Binder variants against a Streptomyces Fic family toxin

The target is the toxin component of a Fic family toxin-antitoxin system from Streptomyces.

Target sequence: MFLQIDVPWLLRIAHAELPGDPEVVDWGPLEAARSRHCYQVMDTPVYDQPHHRAAALLQTLIRLPALEHSNEIFAAAVAAAYLHASGLRVSVSTKEVGDLLEQVAAGQLDFRQTAAVMLEWTL

Starting minibinder sequence: MSRAELKRALIEQFALIILLIDLILRGENGEVPAFTEEDVEEARERRRLLKEVGQEYNEKFQEGDYEAAERLWPRARRRKRRAERVIERLQRKA

Folding the sequences together gives this model.
């Protein structure tokens, strides 16, 4: 049984963790991230592990900016919070976080590669 | 520092905040018996100080005042280094 989050949960993370409490400028990406992470086909979850769902949230929020600024930081904070709320540890360096965010933003990592990095954060 | 370098520095500053939140939550939930109340409070203080300078830095960066953002960097770097030492120490206890 996997944690499912909603848009209010995303907003709480933004208010608690981001610099300057940025305004939402596009609500669609928040709903896209929420819908994607718990997406099912024929009653079967597409993302059936916490690190897969964290990757789906992170990738969506980076590629589809919802906030007036700090969208990369937001994506990282959401992914980390999701892993923690799923009972997993988060252990990475700041360089590794920055590298992941740049690579995802640049389109250099596909979903499977992003999910593999998320798994590494939990080890 | 270029605009890209200033943005990367801002991102790395907030990555430390994310790492501190993990340690704070684990400590508050009793998941690390070796953490004292003082350990958790130190992590909270490091996070507060990083957020403070990060907010000032971000404000100047978003306004396009890159010279002002860069002038905050020595203070941001000092707080980054202190937070890194706290994170390393707590991760060893965890």
């Amino acid at each position: 049984m996997f944690l499912q989050i909603d848009v209010p949960w995303l907003l709480r993370i933004a208010h608690a963790e981001l610099p300057g409490d940025p305004e939402v400028v596009d609500w669609g990406p928040l709903e896209a991230a929420r819908s994607r992470h718990c997406y099912q086909v024929m009653d079967t979850p597409v993302y059936d592990q916490p690190h897969h769902r964290a990757a789906a949230l992170l990738q969506t929020l980076i590629r589809l900016p919802a906030l007036e600024h700090s969208n990369e930081i937001f994506a990282a904070a959401v992914a980390a919070a999701y892993l923690h709320a799923s009972g997993l540890r988060v252990s990475v360096s700041t360089k590794e976080v920055g590298d992941l965010l740049e690579q995802v933003a640049a389109g250099q990592l596909d979903f499977r590669q992003t999910a593999a990095v998320m798994l590494e954060w939990t080890l | 520092m270029s605009r890209a370098e200033l943005k990367r520095a801002l991102i790395e500053q907030f990555a430390l905040i994310i790492l501190l939140i993990d340690l704070i939550l684990r400590g508050e939930n009793g998941e690390v018996p070796a953490f004292t109340e003082e350990d958790v409070e130190e992590a909270r203080e490091r996070r507060r100080l990083l957020k403070e300078v990060g907010q000032e830095y971000n404000e100047k960066f978003q306004e396009g005042d890159y010279e002002a953002a860069e002038r905050l960097w020595p203070r941001a770097r000092r707080r980054k280094r202190r937070a890194e030492r706290v994170i390393e120490r707590l991760q060893r206890k965890a």

All structures, and all gains, losses or ties in binding, are computed rather than measured.

Trial 1 makes the replacement K80N in the binder's third helix, where the lysine only grazes target T94. Predicted affinity increases, and this variant becomes the working design. N80 has no lasting contact with the target, while binder L10, F14 and I18 change their packing in the first helix. These contacts do not clearly explain the gain.

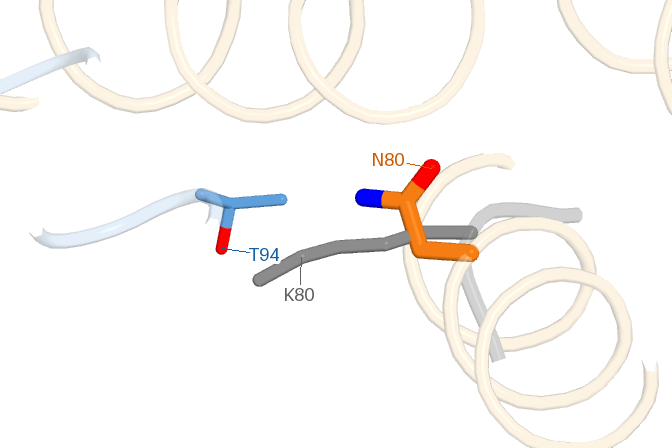
K80N near target T94, with the old side chain in gray, the new one in orange and the target in blue. These views use one predicted model apiece and draw its polar contacts as dashes; the discussion ignores those that don't recur across predictions.

Trial 2 introduces D22L in the first helix. The aspartate hydrogen bonds to target H84 and to the backbone of V90, and also rests against V90. The modelled interaction gets much stronger, so the replacement is kept. L22 gives up the hydrogen bonds and lies against both residues. This largely nonpolar patch probably suits leucine better than a charged group whose hydrogen bonds must repay the cost of shedding water.

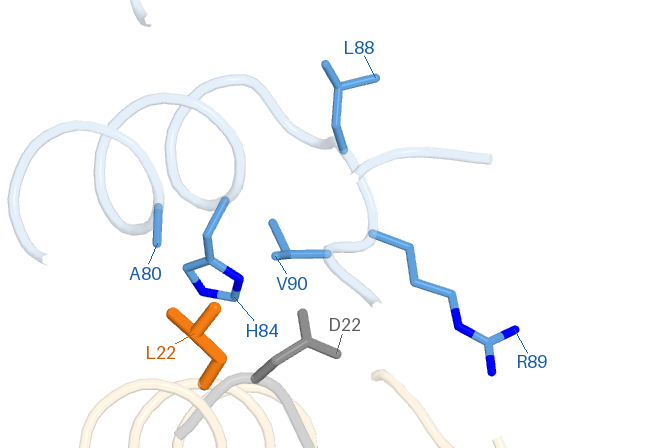
D22L with target A80, H84 and V90.

In trial 3, L19M replaces a first-helix leucine that contacts target V92. The variant is expected to be a weaker binder and is dropped. M19 still meets V92; elsewhere, binder R47 gains a salt bridge to target E17, while binder F14 and I21 lose some packing. The more flexible methionine may cost more to hold in place without reaching anything new.

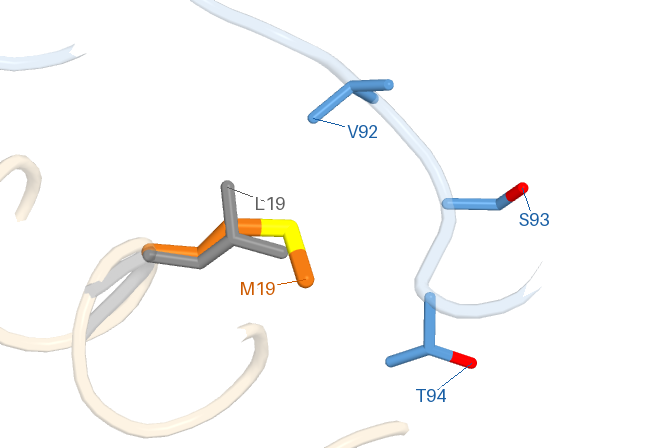
L19M beside target V92, S93 and T94.

Trial 4 tests A94Q at the binder's C-terminus, where alanine brushes target R89. Predicted affinity is about the same, and alanine stays. Q94 lies against R89, with a mix of contacts gained and lost elsewhere. A chain end may be too mobile for the added contact to matter.

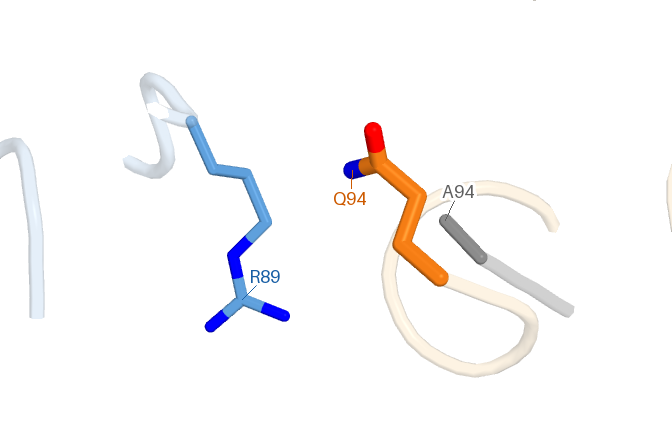
A94Q next to target R89.

Trial 5, N58S, shortens a second-helix residue that rests on target P19. The modelled interaction holds steady, and the replacement is not kept. Serine also reaches P19, which suggests that this contact does not require the larger amide.

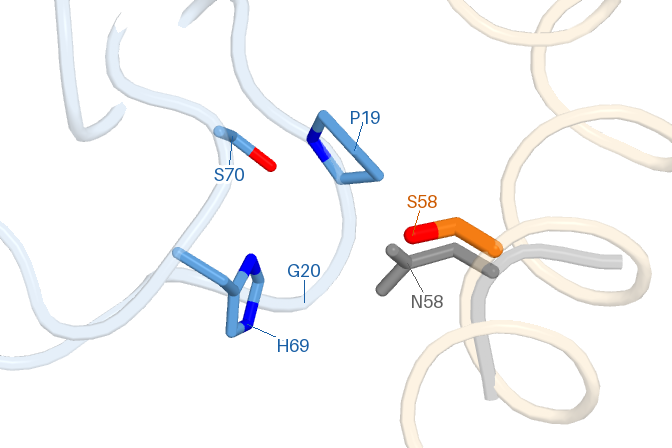
N58S with target P19, G20, H69 and S70.

Trial 6 makes L16A, trimming a first-helix leucine that sits against target T94. The replacement is computed to be favorable and joins K80N and D22L in the working design. A16 hardly reaches T94, but binder E84 in the third helix now touches and hydrogen bonds to that threonine, and binder Q91 meets target S91. Removing bulk plausibly lets the third helix settle against this part of the target.

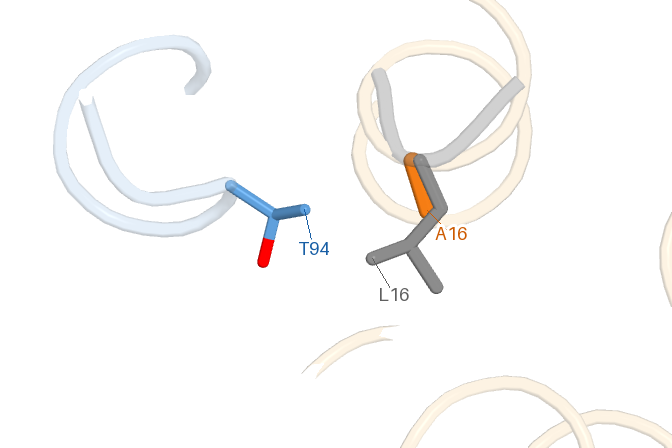
L16A beside target T94.

Trial 7 repeats A94Q on the updated working design, whose terminal alanine still only skims target R89. Predicted affinity again shows no real change, and A94 remains. The glutamine contacts R89 and now hydrogen bonds to the backbone of target V90, but such a bond may do little more than replace one to water.

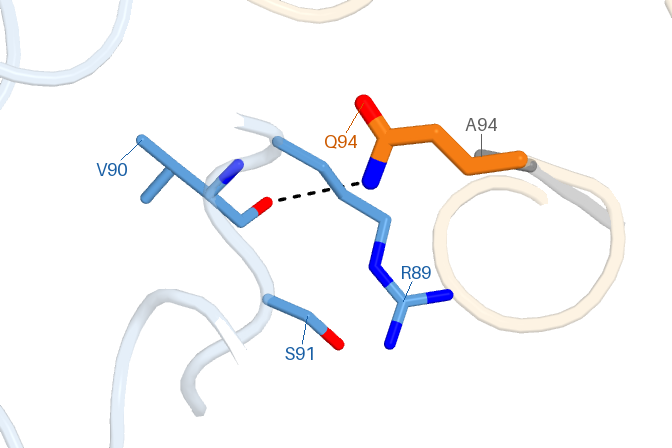
A94Q with target R89, V90 and S91.

In trial 8, I21N changes a first-helix isoleucine in marginal contact with target E17. It is computed to be neutral and is set aside. N21 hydrogen bonds to E17, and binder L25 and E31 pick up contacts with target H84. The cost of desolvating the polar groups may cancel what they add.

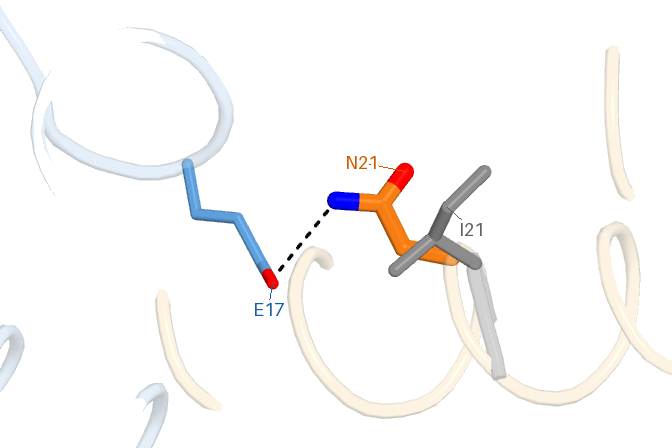
I21N next to target E17.

Trial 9 tests R8A in the first helix. The arginine forms salt bridges with target D99 and E102, hydrogen bonds to the backbone of K95 and lies across G98. Predicted affinity decreases sharply, so R8 stays. Alanine makes no stable contact with the target. The likely cause is the loss of a side chain that offers reach, hydrogen bond donors and positive charge to an acidic stretch of helix.

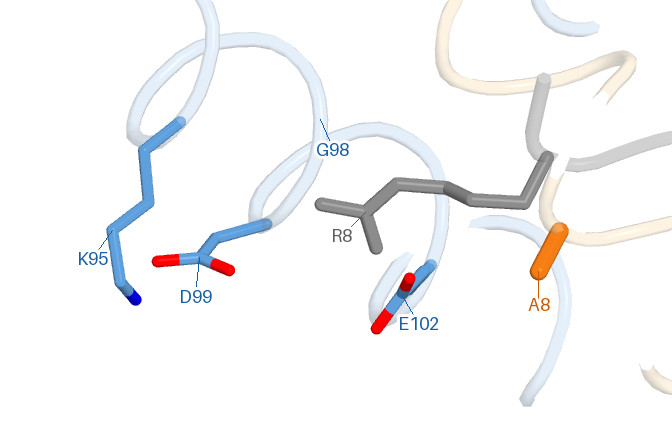
R8A with target K95, G98, D99 and E102.

Trial 10 introduces Q62R in the second helix, where glutamine leans on target H69. The variant is expected to bind about equally well and is not carried forward. R62 keeps the contact and adds a hydrogen bond to H69, perhaps offset by the cost of ordering a longer side chain.

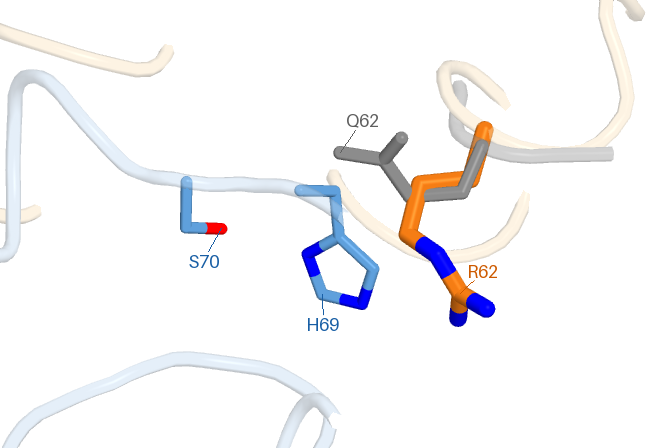
Q62R beside target H69 and S70.

Trial 11, A15L, enlarges a first-helix residue that touches target T94 and V97. Predicted affinity is essentially unchanged, and alanine is retained. L15 keeps both contacts and extends to target L101, but binder E84 no longer packs against T94, nor binder R26 against target H84. The leucine seems to trade contacts in one place for contacts in another.

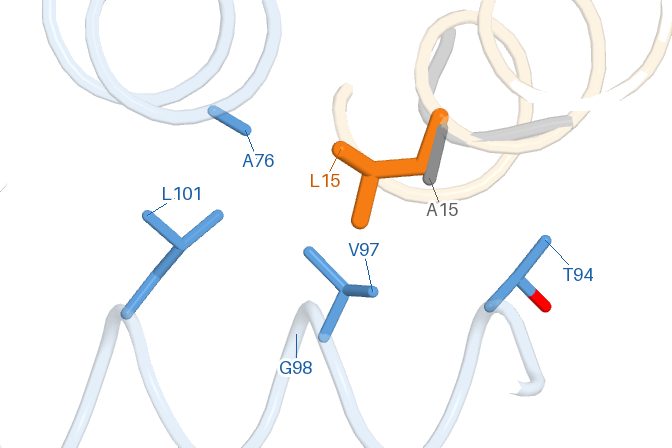
A15L among target T94, V97 and L101.

Trial 12 makes I21L, at the isoleucine that scarcely reaches target E17. The modelled interaction stays level, leaving the working design as it is. Leucine makes equally little contact, so the branching of this side chain appears unimportant.

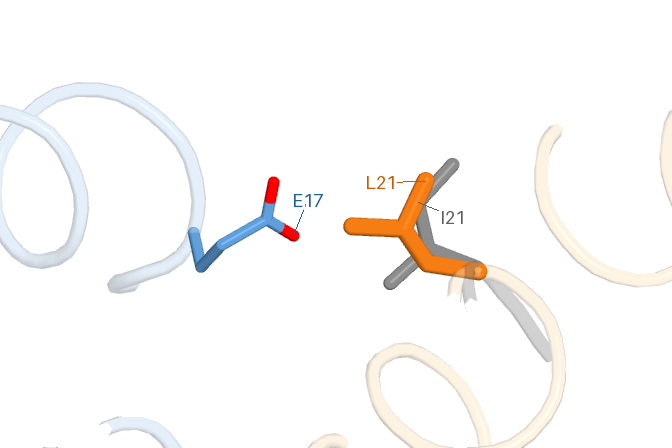
I21L near target E17.

In trial 13, A16H replaces the alanine that lightly touches target T94. The variant is expected to be a much weaker binder and is discarded. H16 presses on T94, and binder I11 and I17 gain contacts. However, binder K7 loses its salt bridge to target E72, and binder R8 loses its hold on target K95 and G98. A bulky residue here probably shifts the first helix, which fits alanine also outperforming leucine.

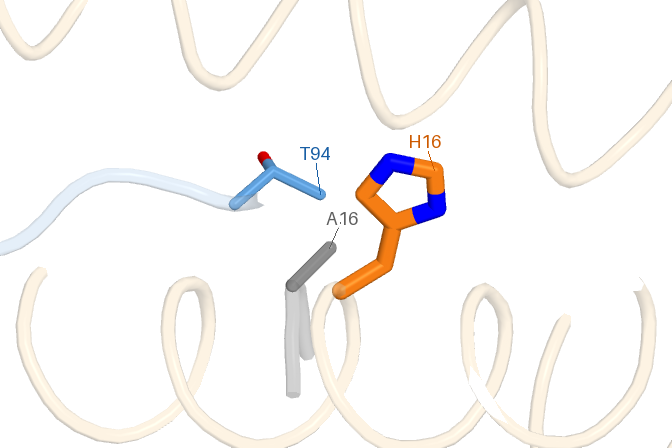
A16H beside target T94.

Trial 14 tests R26N at a first-helix arginine lying against target H84. The computed effect is negligible, and R26 stays. N26 hydrogen bonds to H84 while binder L25 comes into contact with it, and these interactions may make up for the lost arginine packing.

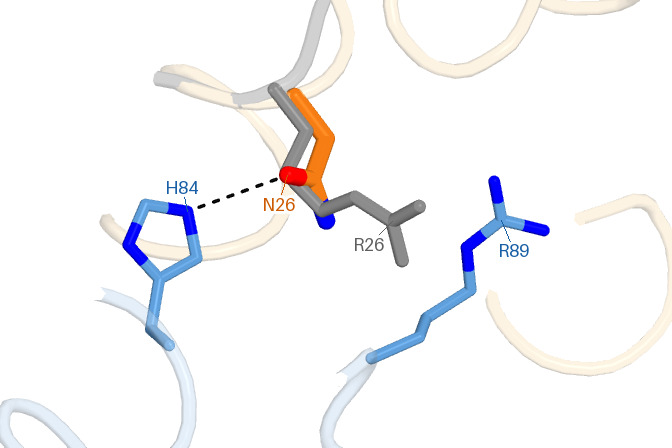
R26N with target H84 and R89.

Trial 15 places A94W at the binder's terminus, where alanine has only a glancing contact with target R89. Predicted affinity is about the same, so the replacement is not adopted. Tryptophan rests on R89, and binder R26 gains hydrogen bonds to the target backbone at H84 and L88. As with glutamine, extra contact from the chain end seems to count for little.

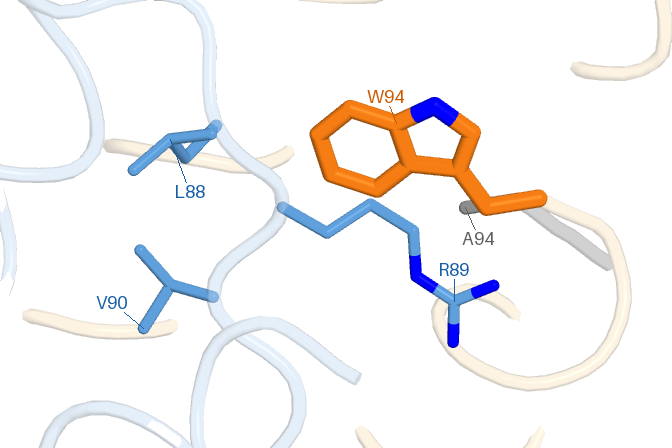
A94W near target L88, R89 and V90.

Trial 16, L22I, alters the leucine that now sits against target A80, H84 and V90. The modelled interaction is preserved, and the working design keeps leucine. Isoleucine covers the same residues, supporting the idea that hydrophobic character matters more here than exact shape.

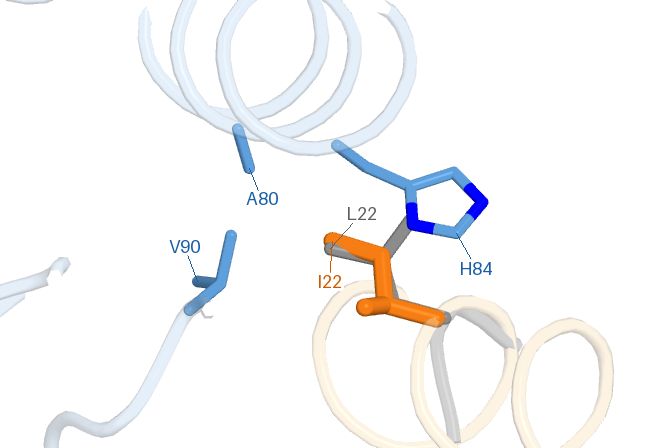
L22I with target A80, H84 and V90.

Trial 17 introduces I21R, again at the isoleucine just within reach of target E17. The variant is expected to be a comparable binder and is not kept. R21 lies along E17 and forms a salt bridge with it. Since nonpolar, polar and charged residues fare alike, this position probably sits at the solvated rim of the interface.

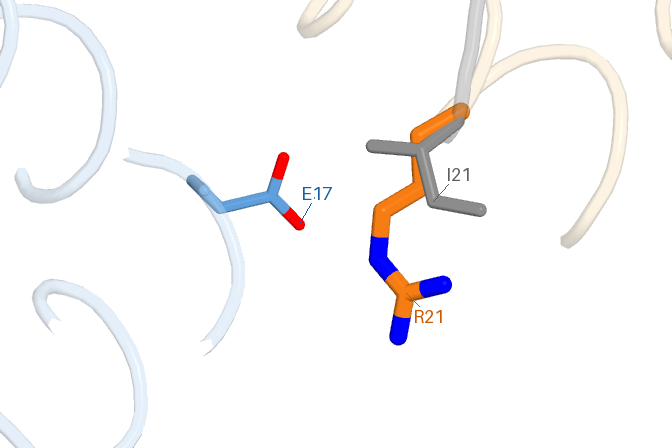
I21R next to target E17.

In trial 18, F14K replaces a first-helix phenylalanine that contacts target P19 and I73. The replacement is computed to be strongly unfavorable, and F14 stays. Lysine touches both residues and hydrogen bonds to target S70, but binder I11 loses contact with I73 and binder N58 with P19. A flexible, charged chain is likely a poor substitute for an aromatic ring on this nonpolar surface.

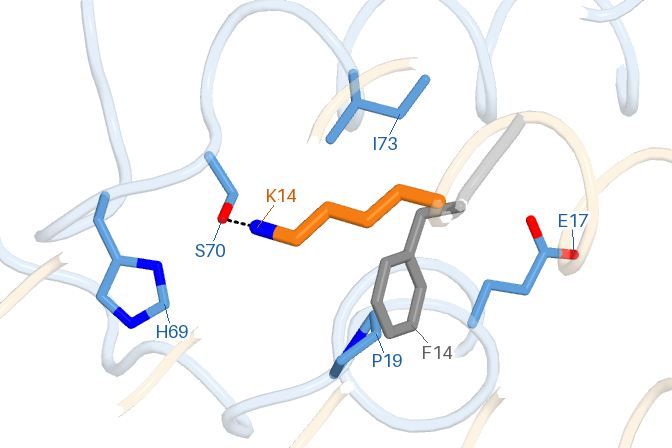
F14K with target P19, S70 and I73.

The best design overall is the working design from trial 6. It carries L16A, D22L and K80N, is expected to be a much stronger binder than the start, and has a confidently predicted interface.

Final sequence: MSRAELKRALIEQFAAIILLILLILRGENGEVPAFTEEDVEEARERRRLLKEVGQEYNEKFQEGDYEAAERLWPRARRRNRRAERVIERLQRKA

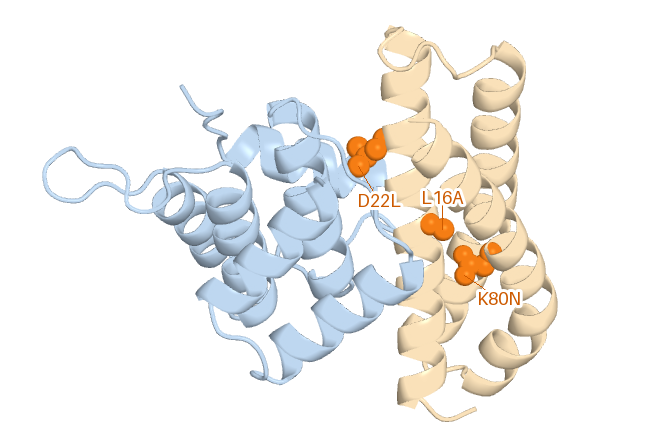
The whole final complex, with the target in pale blue, the binder in pale orange and the side chains that differ from the start as orange spheres.

The predictions favor a binder whose first helix carries the interface, with arginine at position 8 facing target D99 and E102, phenylalanine at 14 covering target P19 and I73, and leucine or isoleucine at 22 on target A80, H84 and V90. Leucine is preferred to methionine at 19, against target V92. Position 16 does best with a small alanine, apparently leaving room for binder E84 to reach target T94, and asparagine is preferred to lysine at 80 for reasons that remain unclear.

The choices to avoid, by the same predictions, are aspartate at 22, lysine at 14, bulk at 16 and truncation of the arginine at 8. Binder positions 15, 21, 26, 58, 62 and 94 tolerate the replacements tried, but added hydrogen bonds, salt bridges or packing there bring no clear gain in predicted affinity.